Shaping a small binder for an AB hydrolase-1 domain

A surface that sets oily side chains beside acidic ones poses two chemical problems at once: a binder must cover the nonpolar parts snugly while offering partners to the polar groups it shields from water. The target here, an AB hydrolase-1 domain-containing protein from Actinomycetes, presents such a surface to a 94-residue minibinder. Every structure and outcome below is a computer prediction of the interface, not a laboratory measurement.

Target: MATFVLIPGAWLGAWAWEDTARALRERGHAALPITLTGLGERADAAGPDVDLETHIRDITGFVVDQDLRDVTLVAHSYAAVPVTAAAGRLGSRLARVIYLDSAPFAEGTGLLDVMPEEIVDQLRELAAEDGDGWQLPLPPFDVIAAFSSLDGLDEERRELMRARSTPQPFRTFEQRLTGADEPGPDVDRVVVACNDAKALLDAGVPVLDFLNQPPWRHFHLPTGHWPMLSMPLELADTLDAVVSSGR

Starting binder: MRRRDFSPRQQRILEDLKDEFSDRLQRRLERRADGGDPDDDDDDDDRRDFRQFFRRFEAELSDEDDADPEFREALGSLLRAFRFLFSLPFRRRR

In silico complex, binder last:
Amino acid sequence: MATFVLIPGAWLGAWAWEDTARALRERGHAALPITLTGLGERADAAGPDVDLETHIRDITGFVVDQDLRDVTLVAHSYAAVPVTAAAGRLGSRLARVIYLDSAPFAEGTGLLDVMPEEIVDQLRELAAEDGDGWQLPLPPFDVIAAFSSLDGLDEERRELMRARSTPQPFRTFEQRLTGADEPGPDVDRVVVACNDAKALLDAGVPVLDFLNQPPWRHFHLPTGHWPMLSMPLELADTLDAVVSSGR
Amino acid sequence: MRRRDFSPRQQRILEDLKDEFSDRLQRRLERRADGGDPDDDDDDDDRRDFRQFFRRFEAELSDEDDADPEFREALGSLLRAFRFLFSLPFRRRR
């Protein structure tokens, strides 16, 4: 039995995790999807001052205020940025960190630093034109496809994303991590790679070599960037296998 | 549930693309590793060449392969991975 804290990526909230969380609970785990400030059911709290530290504290605060122990954090996509820092702050409460189609971020980097310049320009224009300069609406799917695989997102799931997504406070994309500590040496470190992260890891470049070496473990889901929507039951099976094999 | 066997033509396309990307990435990394000035004009030329290559390559494939979703996904993941790797900030190590 593990305690999963499920952190959604950009534009998403706890709603994205509903099927996976249910499947994890059926497998005997505690599964706790959360919604970061300014997103999902917390969209009324959005504002230009919502930043990366806000989201880091959302995560650490949830864990501390609920007095959670033996925590497995699951960071989807953008969530890897605040989770990189949160994992270093949780001390003995944290048993495991799982990067879902994502990876931990280096000191001095944020999400925009790992995207092609052309895409960053498009996102800045979208925030300026449709987001009042401080929030980023979900882009059209033909724009999203340039930086994230849509494999497994049929029309019904795309309609769900359009209907339930809320604008991302853009400062959370712009800010760079500073002063993030490593989690303790006993924390289990895992990547669950979908198609995009798999291609990155297989490329064998030195800057990502640390993910291909101990203590990192990898698992693979053959789907696009949103496995909690496209393969929710298989994602739950994978997360269950991660905690079962890590003991 | 996924088809792993692409046609010989499709396999050659993926392999040629990987070779072209690896060659360009390797030259970029070698120039930075050889102690080049971080403000080297070659970095701007590399980005321009890379964008031009991408546009040319994508245009050649867009009409022909729409009917094979597994090939489109394999190609897409490779292209996205390379765009990501090429955009990474590098710092000279001591």

Each round makes one or two swaps in the best design so far and is judged against it. The first is A81G, in the binder's third helix, where alanine rests against the target's A199 and L200. Predicted affinity is higher, and the swap is kept. Glycine only grazes L200, while binder S77 gains contact with target D196. Removing the methyl group may let the helix settle more comfortably.

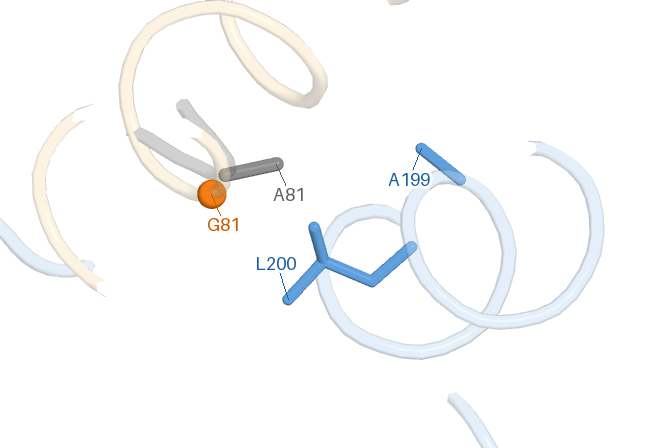
A81G near target A199 and L200, with the old side chain gray, the new one orange and target residues blue. Throughout, dashed lines are the polar contacts of just the one model drawn; only those that persist from model to model count as bonds in the text.

Next comes R80H. The binder's arginine lies along target residues A146 to S149 and forms a salt bridge with D196. Computed binding goes down sharply, and no reliable bound arrangement emerges. Histidine is shorter and mostly uncharged, so it probably cannot replace either the reach or the charge.

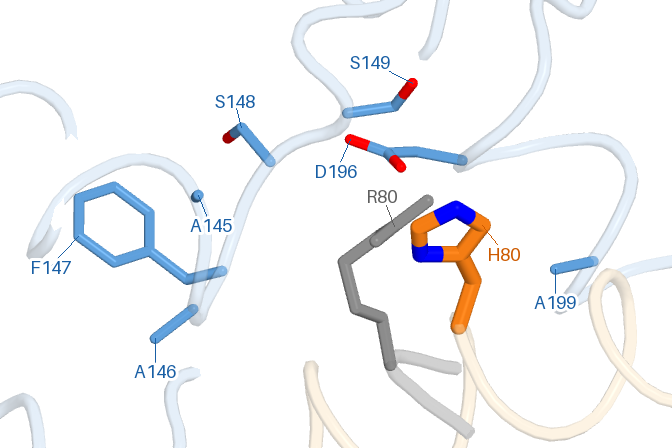
R80H beside target A145 to S149 and D196.

S22N and L85V follow together. Binder S22, in the first helix, has no lasting contact, while L85 touches target L200 and V205. The pair is predicted to bind better and is carried forward. N22 hydrogen bonds to the backbone of target A203, V85 retains leucine's partners, and binder F82 now reaches V205. Either swap could be responsible.

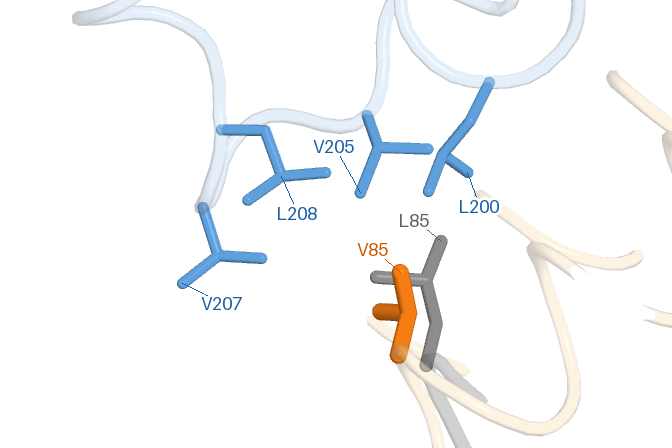
L85V among target L200, V205, V207 and L208.

S77Y changes a third-helix serine that hydrogen bonds to target D196. Predicted affinity is much lower. Tyrosine makes hydrogen bonds to target S149, D151 and N195, but binder E73 loses its hold on those same residues. The large ring seems to displace its neighbor, so new contacts need not mean a net gain.

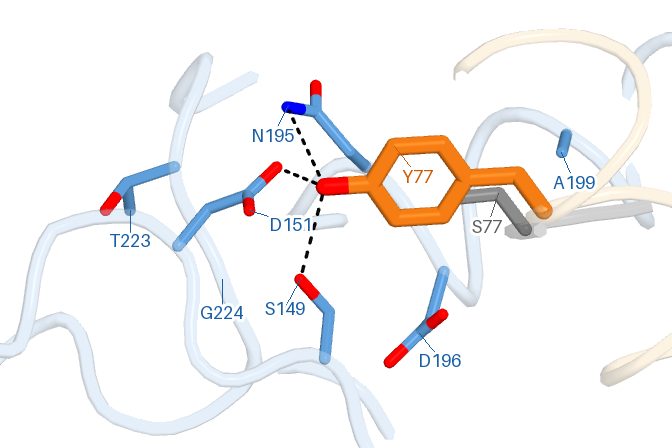
S77Y near target S149, D151, N195 and D196.

The next round combines L25V and E73Q. Binder L25 brushes target V205, and E73 hydrogen bonds to S149 and N195 while sitting near the acidic D151 and D196. Computed binding goes down. V25 touches target P206, but Q73 makes only faint contact with D151 and N195. Losing the hydrogen bonds may cost more than relieving charge repulsion gains, though L25V could also contribute.

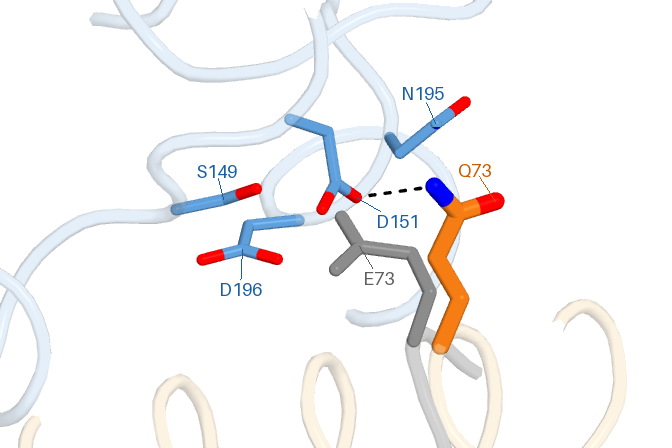
E73Q near target S149, D151, N195 and D196.

G81Y replaces the glycine that skims target L200. This design is predicted to bind far worse, and it finds no dependable placement on the target. With glycine ahead of alanine and tyrosine far behind, the position appears to have very little room.

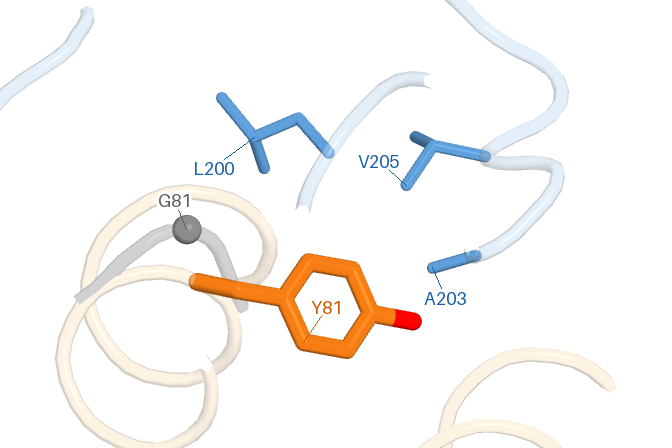
G81Y facing target L200, A203 and V205.

E73Q now appears with F84M. Binder E73 has its bonds to target S149 and N195, and F84 lies against V114 and L200. Predicted affinity is about the same, so neither swap is adopted. Q73 hydrogen bonds to D151 instead, and M84 keeps only V114. The swaps could each be neutral, or their effects could cancel.

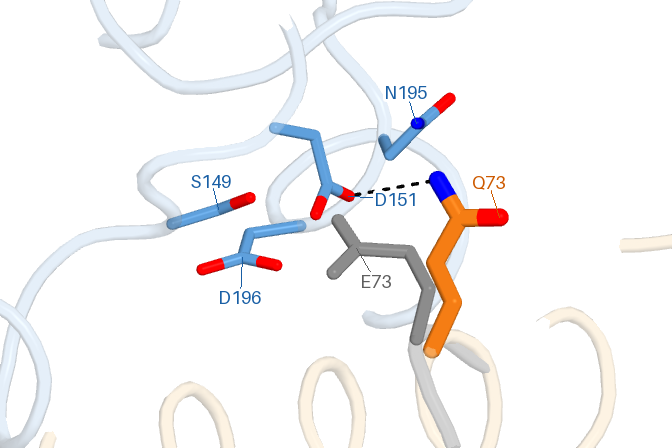
E73Q with target S149, D151, N195 and D196 around it.

L78I and F82Y both alter the third helix, where L78 meets target A199 and F82 covers L200, A203 and V205. Computed binding drops steeply. The binder shifts, neither new residue holds a contact, and N22 loses its hydrogen bond. A hydroxyl group may suit this oily patch poorly, or isoleucine's branching may disturb the fit.

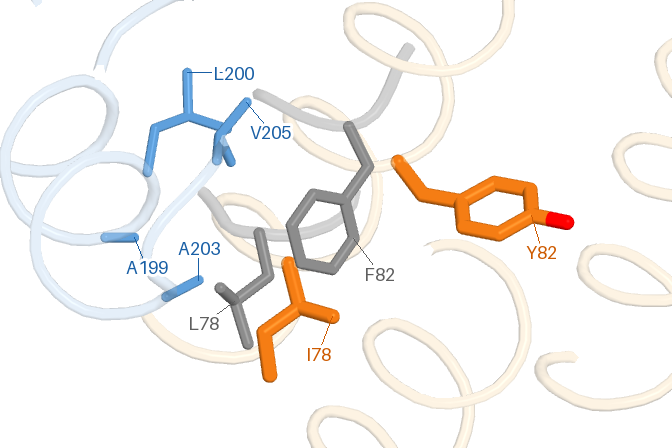
F82Y and L78I beside target A199, L200, A203 and V205.

Then come F84L and S87R. Binder F84 contacts target V114 and L200, while S87 touches V114 and M115 and hydrogen bonds to the M115 backbone. The result is predicted to bind much worse. L84 trades L200 for M115, and R87 spreads across D113, M115, P116 and E117, bonding to the backbones of the first two. These plentiful contacts do not explain the decline.

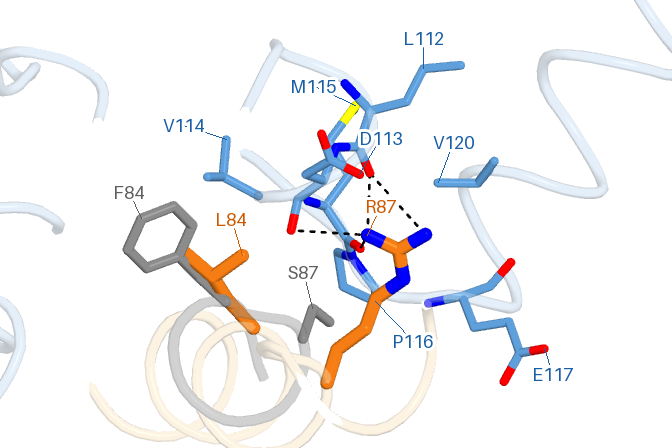
S87R and F84L along target D113 to E117.

R47A and L88D are tested together. R47, in the binder's second helix, forms a salt bridge with target E117, and L88, in the loop after the third helix, touches V114 and V207. Predicted affinity is far lower. Both replacements lose contact, and the binder moves. Removing the salt bridge, putting a charge beside two valines, or both could account for this.

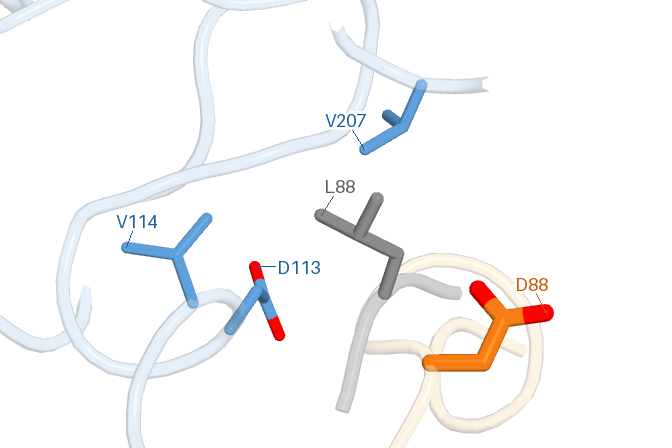
L88D near target D113, V114 and V207.

F84M returns, now with D63A. Binder D63, in the second helix, has no stable target contact, and F84 leans on V114 and L200. Computed binding goes up, making this the best design so far. A63 stays clear of the target, and M84 touches only V114, so the contacts offer no clear reason. Flexible methionine may fit more easily, or one less negative charge may help near an acidic target.

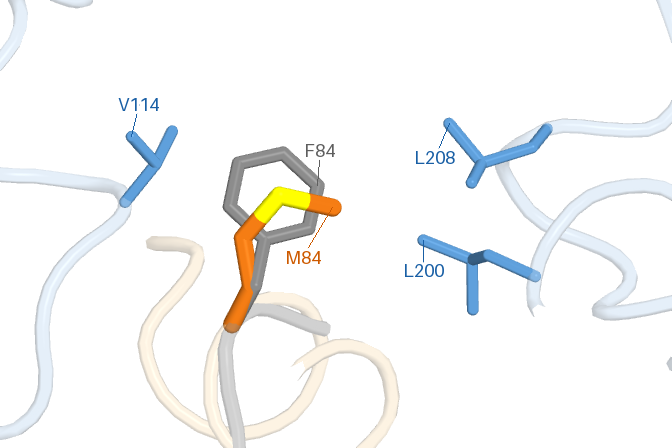
F84M near target V114, L200 and L208.

F82A changes the binder ring that spans target L200, A203 and V205. The design is predicted to bind far worse. Alanine scarcely reaches L200, and binder L29 loses contact with V207. This lone swap suggests that the patch needs a large nonpolar side chain, as the earlier round with tyrosine also allows.

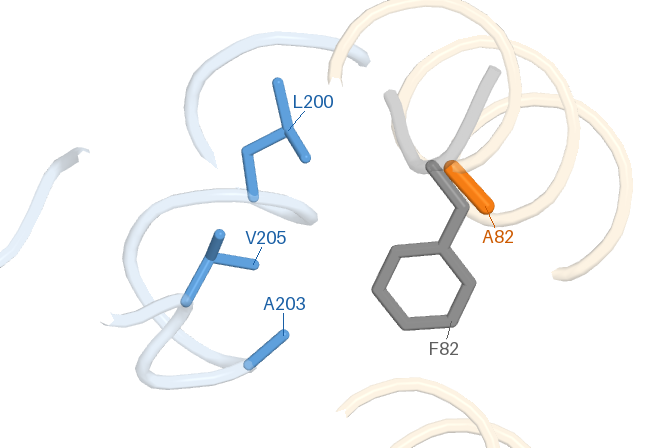
F82A opposite target L200, A203 and V205.

R12E reverses a charge in the binder's first helix, at a residue without a persistent target contact. Predicted affinity is essentially unchanged, and the swap is not kept. Glutamate also stays away from the target, which probably explains the indifference.

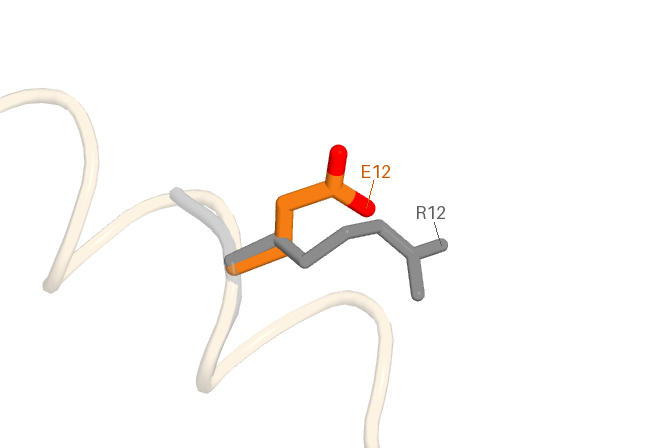
R12E, with no target residue close enough to draw.

P38L and R92K change two binder loop residues, neither steadily touching the target. Computed binding holds roughly level, so the best design so far stands. The replacements make no lasting contacts either, although binder S87 regains target M115. These positions seem to matter little to the interface.

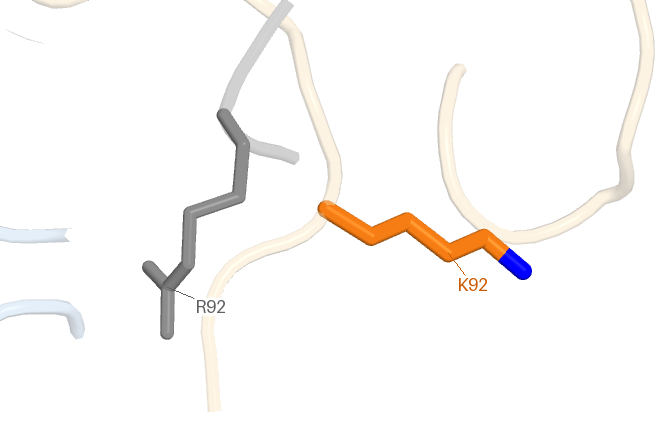
R92K, with the old binder overlaid on the new pose and no target residue close enough to draw.

E73Q is next paired with L88Y. Binder E73 bonds to target S149 and N195, and L88 rests on V114. Predicted affinity is lower. Q73 loses those bonds, and Y88 adds target T109, while binder P89 and F90 let go of T109 and V207. Either the lost bonds or a disturbed loop could be the cause, though no design containing E73Q comes out ahead.

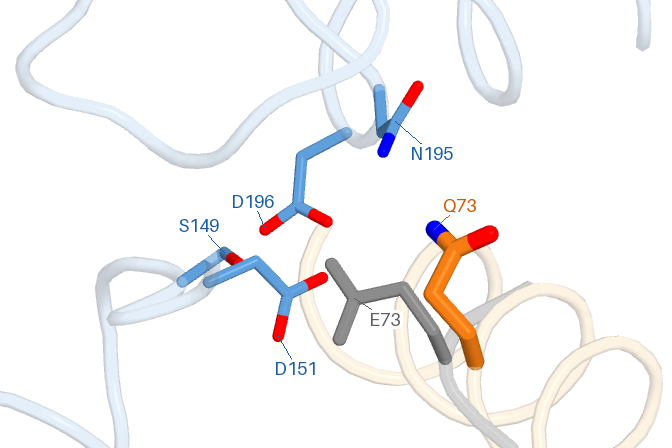
E73Q beside target S149, D151, N195 and D196.

The overall best design carries S22N, D63A, A81G, F84M and L85V. It is predicted to bind far better than the start, with a confidently modelled interface.

Final binder: MRRRDFSPRQQRILEDLKDEFNDRLQRRLERRADGGDPDDDDDDDDRRDFRQFFRRFEAELSAEDDADPEFREALGSLLRGFRMVFSLPFRRRR

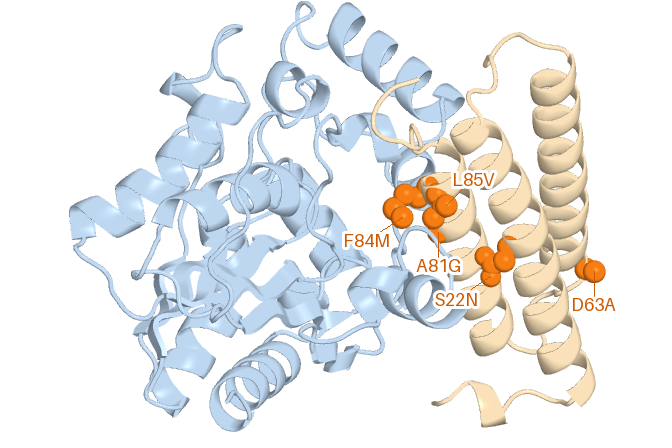
The final complex, with the target pale blue, the binder pale orange and side chains that differ from the start as orange spheres.

For this target, the predictions favor a binder whose third helix serves both kinds of surface. On the polar side, they favor arginine at binder position 80 to pair with target D196, a small hydrogen-bonding serine at 77, and probably glutamate at 73 for S149 and N195. On the oily side, they favor phenylalanine at 82 over target L200, A203 and V205, with glycine next door at 81.

Support from paired swaps is less certain, but it points to valine at binder position 85, methionine at 84 and leucine at 88 against the target's nonpolar residues, and to asparagine at 22 for the A203 backbone. The predictions argue against bulk at 77 or 81, histidine at 80 and a small side chain at 82, and more tentatively against tyrosine at 82, arginine at 87 or an acid at 88.